# Side-chain edits at the interface of a minibinder and pyrroline-5-carboxylate reductase

The target was pyrroline-5-carboxylate reductase from Bacillaceae.

Target sequence: MQELFNTIGLTTNVEEYQLDAVTGLSGSGPAYIYYLVEAMEKSAAEIGLEKQTAKQLIIQTLFGAAEMLSKSDKEPAQLRFEVTSPGGTTEAGISILEQHGVQTAFVSCIKEATAQSKRLGQLFGDELATANRPL

Starting binder sequence: QFRRRRVRTKSGRTWLIFAAPAQFGLYEIRIRDLDDDSSSPSYYVINVVAYSDEELERILDRIEELLN

Backbone model:
């Protein structure tokens, strides 16, 4: 079944107790990415990039990073280290993200989305109970 | 808007397809064999893009075809 469903989209086979975690991570995942892009667009305007140029650069950056993560055997931390030269622009930028606890914020964000999915699981449970009723 | 389909296949098995919006144009689809009576039934989870109800319904129609 999974191979057939992969013709429609990336398909994951999970047990019921994993459903909320999948929702929190990848079901809501696109919204976390759009939120990041909003910040990048605001930053691009403040540093003097034209709006359409900034949009193209941001989208290409996302494609390139996703492709590298998909094709590489390296952990994301190693990939980041390899593009971070001492005293360089990347190191300066990352130090600000670390100062503000951005990784912790993303971890908490995904945990909260997972918890909210568990609270809403009553909606899915109600739909499943309805589906099991005699027609 | 949530979408639900109960599908009885030619093999006689009954499947539940449940589509929940994640955000505009993004849906999480959960697919379960209702005749799976294990203590921990499994689900197939598919994330899809649909920008209209018609597109979403076509995706759900395709899933029904694959179940048969």
């Amino acid at each position: 079944m999974q191979e057939l469903f992969n013709t429609i989209g990336l398909t994951t086979n999970v047990e019921e107790y994993q459903l909320d975690a999948v929702t929190g991570l990848s079901g809501s995942g696109p919204a976390y990415i759009y939120y990041l892009v909003e910040a990048m667009e605001k930053s691009a305007a403040e540093i003097g990039l034209e709006k359409q140029t900034a949009k193209q650069l941001i989208i290409q950056t996302l494609f390139g990073a996703a492709e590298m993560l998909s094709k590489s055997d390296k952990e994301p931390a190693q990939l980041r280290f390899e593009v971070t030269s001492p005293g360089g622009t990347t190191e300066a930028g990352i130090s600000i993200l670390e100062q503000h606890g951005v990784q912790t914020a993303f971890v908490s964000c995904i945990k909260e989305a997972t918890a909210q999915s568990k609270r809403l699981g009553q909606l899915f449970g109600d739909e499943l109970a309805t589906a099991n009723r005699p027609l | 808007q949530f979408r639900r389909r109960r599908v009885r296949t030619k093999s006689g098995r009954t499947w539940l397809i449940f589509a929940a919006p994640a955000q505009f144009g993004l849906y999480e689809i959960r697919i379960r064999d209702l005749d799976d009576d294990s203590s921990s039934p499994s689900y197939y989870v598919i994330n899809v893009v649909a920008y209209s109800d018609e597109e979403l319904e076509r995706i759900l129609d395709r899933i029904e075809e694959l179940l048969n």

All structures and binding outcomes described here were computational predictions, with no experiment to support them.

## The second strand and its surroundings

The first variant changed binder Leu16 to Ile and Phe18 to Leu, and computed binding stayed level. In the binder's second strand, Leu16 had rested against target Leu128, and Phe18 against target Phe124 and Glu127. Neither replacement kept a stable contact, which suggested that this patch contributed little. The starting design remained the current lead.

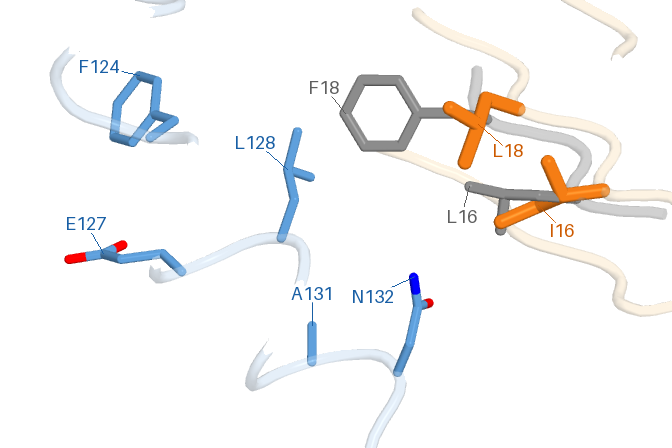
Leu16 to Ile and Phe18 to Leu near target Phe124, Glu127 and Leu128, with old side chains in gray, new ones in orange and target residues in blue. Only one of the repeated predictions is pictured each time, with dashes for its possible hydrogen bonds; the description keeps to bonds found in a majority of the models.

Phe2 to Tyr, Phe18 to Leu and Tyr43 to Trp together outperformed the start in silico, giving a new current lead. Binder positions 2 and 18 lost their target contacts. In the fourth strand, Trp43 preserved the tyrosine's backbone pairing with target Val14 and its packing on Glu16 and Leu19, while adding hydrogen bonds to Asn13 and Glu16. Binder Arg32 also formed a salt bridge with target Glu16. The tryptophan was a plausible source of the gain, though it was not tested alone.

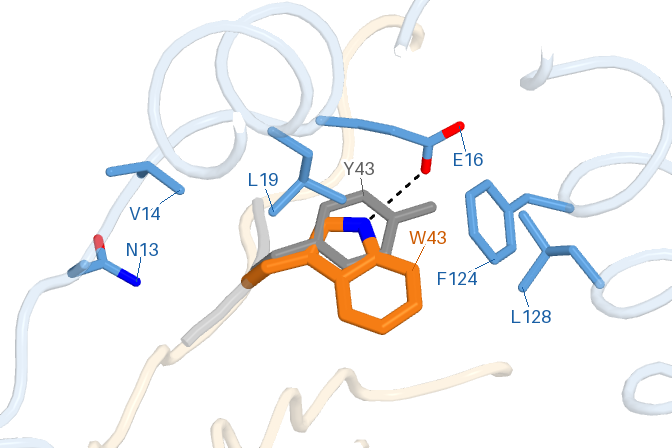
Tyr43 to Trp beside target Asn13, Val14, Glu16 and Leu19.

With Ala22 to Ile, computed binding went up, and the edit was carried forward. The second-strand alanine had only grazed target Gly27, whereas isoleucine packed against both Gly27 and Pro30. Glycine leaves room on a helix surface, and the larger nonpolar side chain probably filled it.

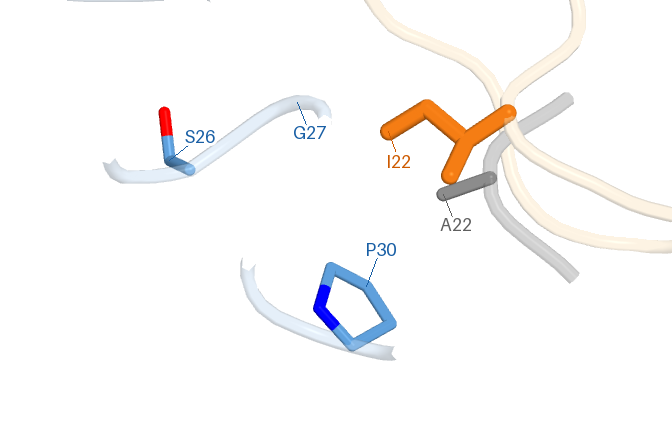
Ala22 to Ile near target Gly27 and Pro30.

## The loop and the fourth strand

Combining Ser40 to Arg, Pro41 to Arg and Asn47 to Leu made no clear difference in silico, so the current lead stood. In the binder's loop, Arg40 traded a hydrogen bond to target Glu15 for packing, and Arg41 reproduced the proline's contacts with target Glu16. Leu47 gained backbone pairing with target Leu10, without evident net benefit.

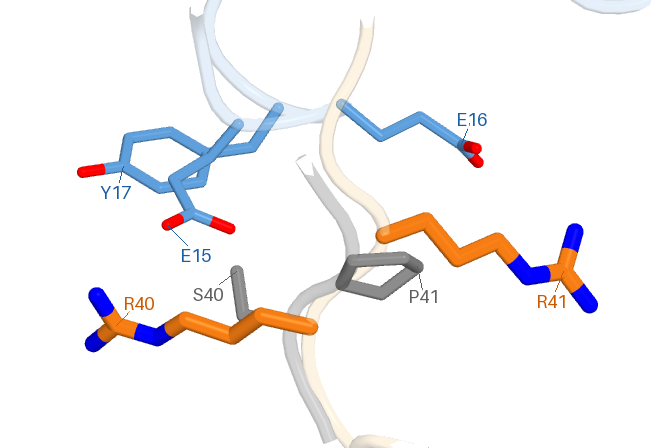
Ser40 to Arg and Pro41 to Arg beside target Glu15 and Glu16.

Ser40 to Arg alone was expected neither to help nor to hurt, and was not kept. The arginine packed on target Glu15 and formed a salt bridge in place of the serine's hydrogen bond. Charge pairs exposed to water often yield little net energy, which may have been the case here.

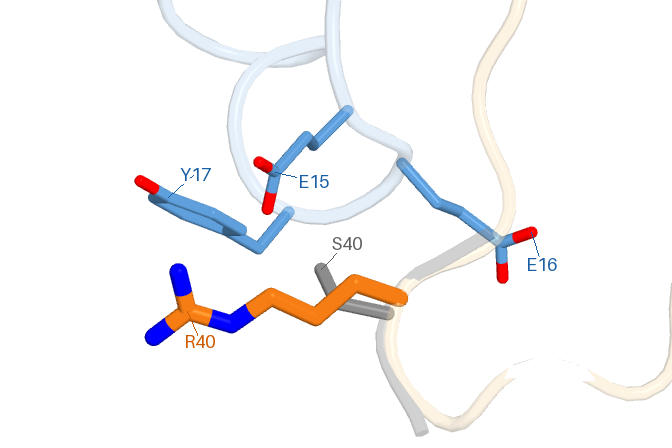
Ser40 to Arg beside target Glu15 and Glu16.

A variant carrying Ser40 to His, Pro41 to Asn and Ile63 to Lys underperformed severely in silico and was discarded. The complex could not be modelled reliably, leaving the new contacts unknown. Ile63, in the binder's helix, had packed on target Ile8, so a charge in that nonpolar setting was one possible cause, although the loop edits could not be excluded.

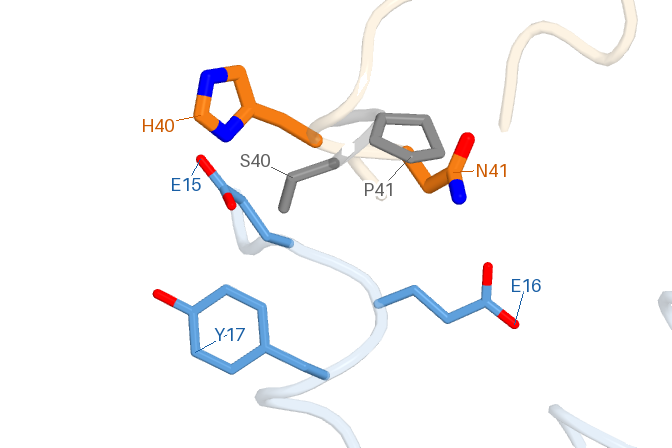
Ser40 to His and Pro41 to Asn near target Glu15 and Glu16.

After Gln1 to Leu, Trp15 to Val and Tyr44 to Met, computed binding went down sharply, and the current lead was unchanged. Binder Tyr44, in the fourth strand, had spanned target Met1, Gln2, Phe5, Thr11 and Asn13; methionine reached only Phe5. Val15 lost the tryptophan's contact with target Met1, while position 1 had no lasting contact in either form. Reduced coverage of the target's N-terminal region probably accounted for the decline.

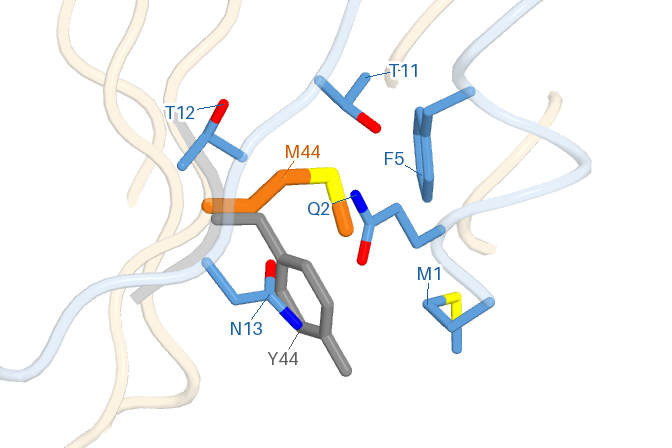
Tyr44 to Met among target Met1, Gln2, Phe5, Thr11 and Asn13.

Pro41 to Arg with Leu67 to Ile was expected to help, and this variant became the current lead. The contacts at the edited sites did not explain why: Arg41 still paired with and packed on target Glu16, and Ile67, in the helix, still touched target Phe5. Elsewhere, binder Tyr2, Trp15 and Ile22 picked up target Asn132, Phe5 and Leu135, respectively, while the Arg32 salt bridge disappeared.

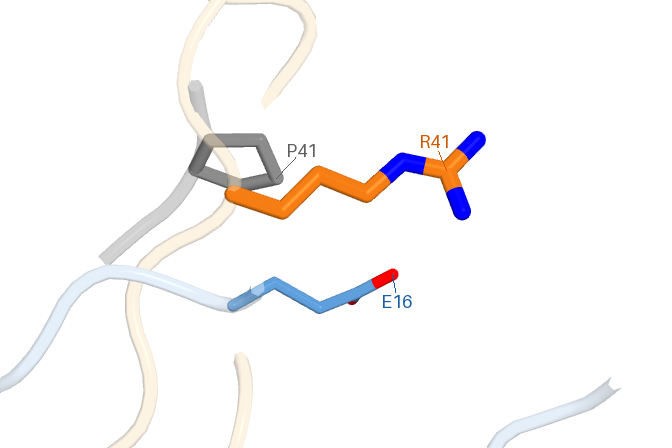
Pro41 to Arg beside target Glu16.

Ile31 to Val, Asn47 to Leu and Val48 to Thr jointly outperformed the current lead in silico and were adopted. Val31, in the third strand, stayed on target Phe5. Positions 47 and 48 had scarcely reached the target, but Leu47 now paired with and packed on target Leu10, and Thr48 packed on target Ile8 and hydrogen-bonded to its backbone. Threonine resembles valine in shape but offers a hydroxyl, so it may have helped secure the strand's end. No edit could be credited individually, and Leu47 had already appeared in a neutral variant.

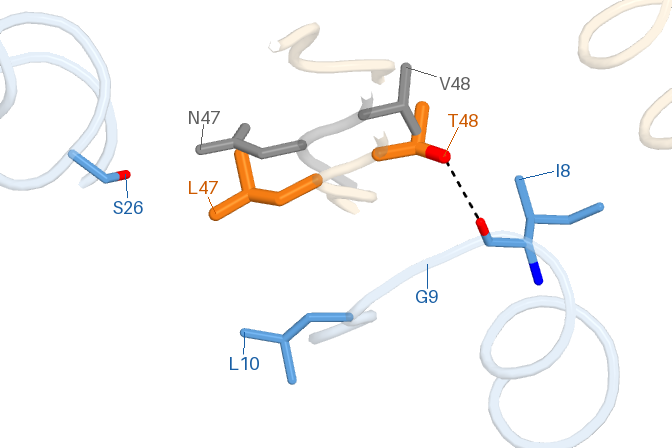
Asn47 to Leu and Val48 to Thr near target Ile8, Gly9 and Leu10.

Computed binding went down steeply with Trp43 to Val, Tyr44 to Val and Leu66 to Ile, none of which was retained. Val43 kept its backbone pairing and packing but lost the hydrogen bonds to target Asn13 and Glu16. Val44 touched only target Phe5, and Ile66, in the helix, lost target Ile8. Valine suits strands, but it probably could not cover the surface that the aromatic rings had occupied.

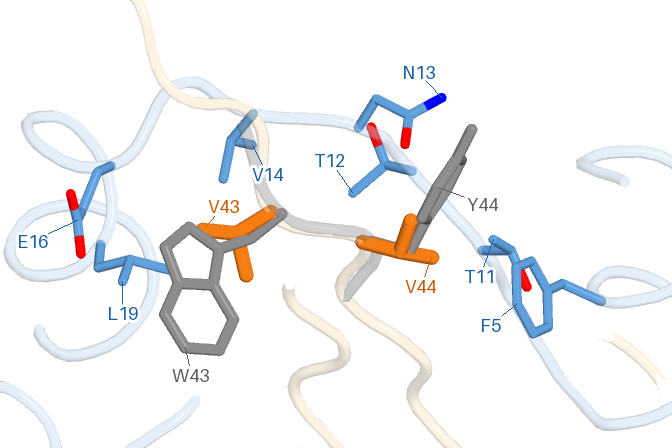
Trp43 to Val and Tyr44 to Val near target Phe5, Asn13, Glu16 and Leu19.

## The sheet face and the target helix around Ser26

The pairing of Tyr2 to Phe with Ile22 to Glu was expected to hurt and was set aside. Binder position 2 had no consistent contact either way. Glu22 gave up the packing on target Gly27 and Pro30, and binder Gln23 lost its hydrogen bond to target Tyr34. Together with the earlier alanine comparison, this pointed to a preference for nonpolar bulk at position 22.

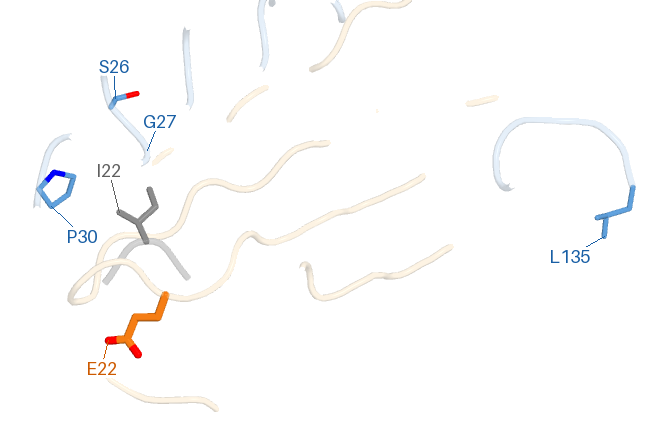
Ile22 to Glu near target Gly27 and Pro30.

Arg30 to His, Val45 to Met and Leu47 to Phe underperformed by a wide margin in silico, leaving the current lead in place. In the third strand, the shorter histidine lost the arginine's hydrogen bond to target Thr23 and hardly reached Leu19. Met45 added packing on target Thr12 and Val14, and Phe47 stayed on Leu10, yet binder Ile22, Tyr44 and Thr48 each shed some contact. Both the loss of Arg30 and crowding along the fourth strand could have contributed.

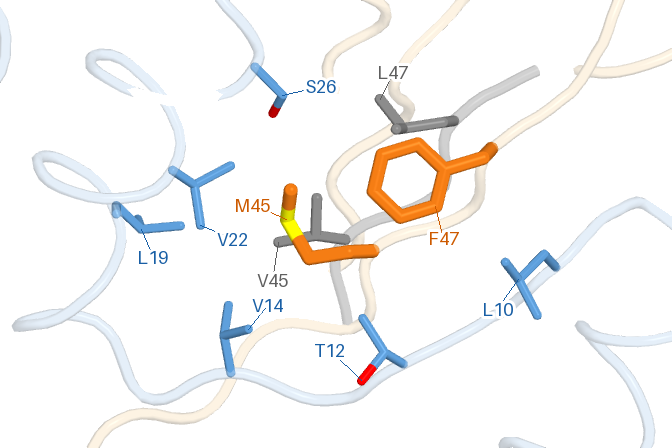
Val45 to Met and Leu47 to Phe near target Leu10, Thr12, Val14 and Ser26.

Ser39 to Gly with Ser40 to Arg left computed binding essentially unchanged and was not taken forward. Loop position 39 stayed clear of the target, and Arg40 again bridged to target Glu15 without a discernible advantage over serine.

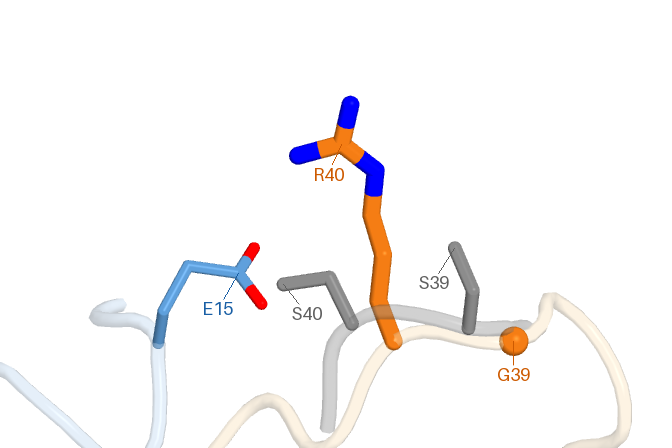
Ser39 to Gly and Ser40 to Arg near target Glu15.

The single edit Val45 to Trp was expected to hurt greatly and was rejected. Tryptophan kept the backbone pairing with target Thr12 and added packing on Thr12, Val22 and Ser26, so lost contacts did not explain the result. The ring may have been too large to sit comfortably between the paired strands and the target helix, a reading also consistent with the Met45 variant.

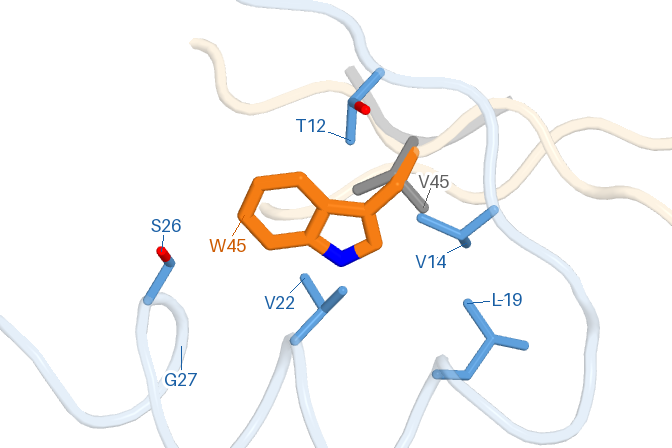
Val45 to Trp among target Thr12, Val22 and Ser26.

## Around the target's N-terminal helix

When Tyr44 to Thr was combined with Leu47 to Tyr, computed binding went down markedly, and the current lead was retained. Thr44 touched only target Phe5. Tyr47 kept its backbone pairing with target Leu10 but moved its packing to Ser26, to which it also hydrogen-bonded. That bond apparently could not offset the reduced coverage at position 44 or the contacts lost by binder Ile22, Gln23 and Val31.

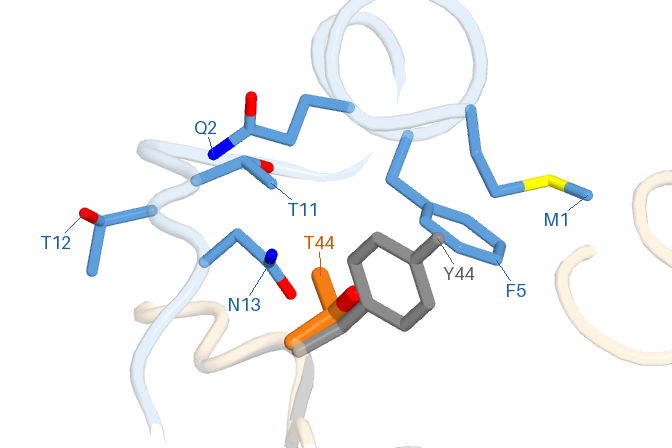
Tyr44 to Thr among target Met1, Gln2, Phe5, Thr11 and Asn13.

Gln23 to Ala, Arg41 to Pro and Leu66 to Ile performed on a par with the current lead in silico and did not replace it. Ala23 stayed on target Pro30 but lost the hydrogen bond to Tyr34. Pro41 gave up salt bridges that the arginine had by then formed with target Glu16 and Asp126, and Ile66 preserved the packing on target Leu4, Phe5 and Ile8. The lost polar contacts therefore seemed dispensable.

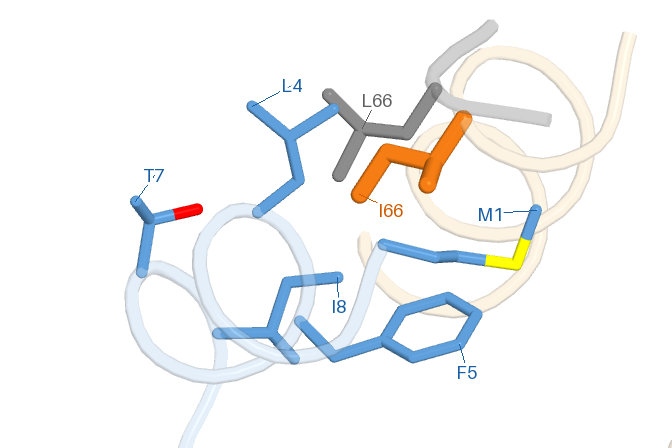
Leu66 to Ile beside target Leu4, Phe5 and Ile8.

A large drop in computed binding followed Trp15 to Lys with Tyr44 to Ser, and both edits were abandoned. Binder Trp15 had been only brushing target Met1, making position 44 the likelier cause. Serine touched target Phe5 and hydrogen-bonded to Asn13 but no longer reached Met1, Gln2 or Thr11. Binder Val31, Trp43 and Ile46 lost contacts as well.

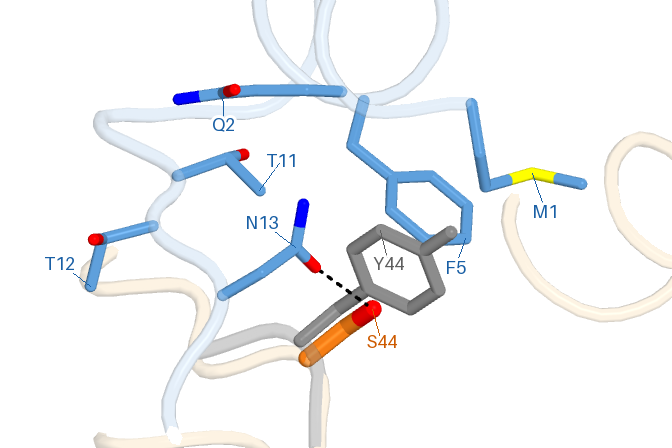
Tyr44 to Ser among target Met1, Gln2, Phe5, Thr11 and Asn13.

Arg4 to Lys, Arg6 to Lys and Tyr44 to Met underperformed heavily in silico and were not kept. In the first strand, Lys4 maintained the salt bridge to target Glu127, and Lys6 gained a hydrogen bond to the backbone of target Ala131. Met44 covered only target Phe5 and Thr11, and binder Val31, Trp43 and Ile46 again lost contacts. The tyrosine may thus have helped to seat its neighbours too.

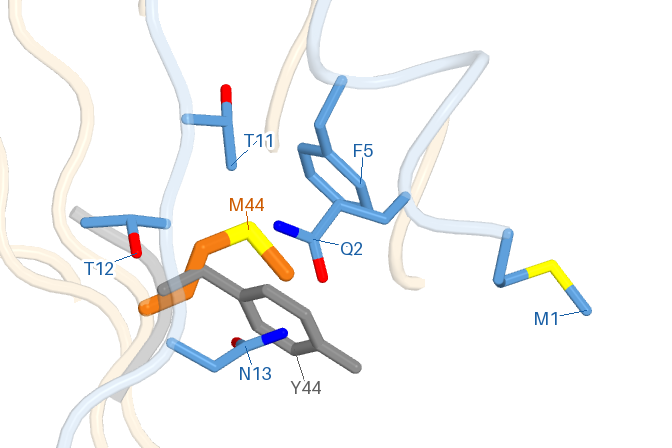
Tyr44 to Met among target Met1, Gln2, Phe5, Thr11 and Asn13.

## The interface as a whole

The best design was the variant that introduced Val31, Leu47 and Thr48, having inherited Tyr2, Leu18, Ile22, Arg41, Trp43 and Ile67. It far outperformed the start in silico, and its interface was predicted with confidence.

Final binder sequence: QYRRRRVRTKSGRTWLILAAPIQFGLYEIRVRDLDDDSSSRSWYVILTVAYSDEELERILDRIEELIN

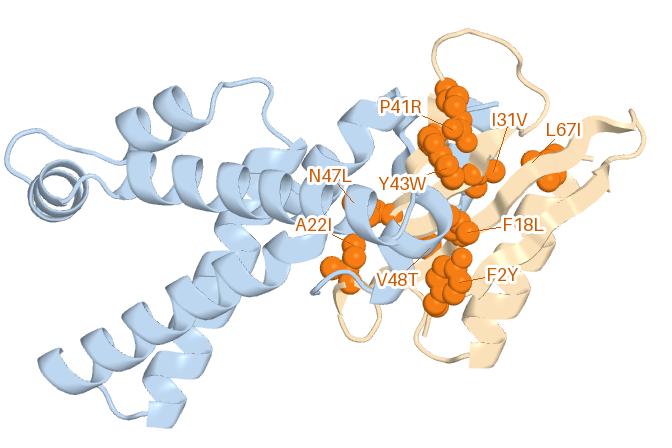
The final complex, with the target in pale blue, the binder in pale orange and side chains differing from the start as orange spheres.

The predictions favored a binder whose fourth strand paired with target Leu10, Thr12 and Val14 and carried aromatic side chains at positions 43 and 44. Binder Trp43 lay over target Glu16 and Leu19, while Tyr44 covered target Phe5 and its surroundings. Every variant that replaced Tyr44 fared far worse in silico, although each included other edits. Further along the strand, the favored pattern was a compact valine at 45, leucine at 47 and threonine at 48.

Around this strand, the models favored nonpolar side chains at binder positions 31, 46, 63, 66 and 67 against target Phe5 and Ile8, and isoleucine at 22 against target Gly27 and Pro30. Binder Arg30, reaching target Thr23, appeared worth preserving on weaker evidence, whereas extra salt bridges from the loop brought no clear predicted benefit. The predictions argued against a bulky residue at 45 and non-aromatic replacements at 44 and, more tentatively, against a small residue at 43, aromatic rings at 47 and charges at 22 or 63.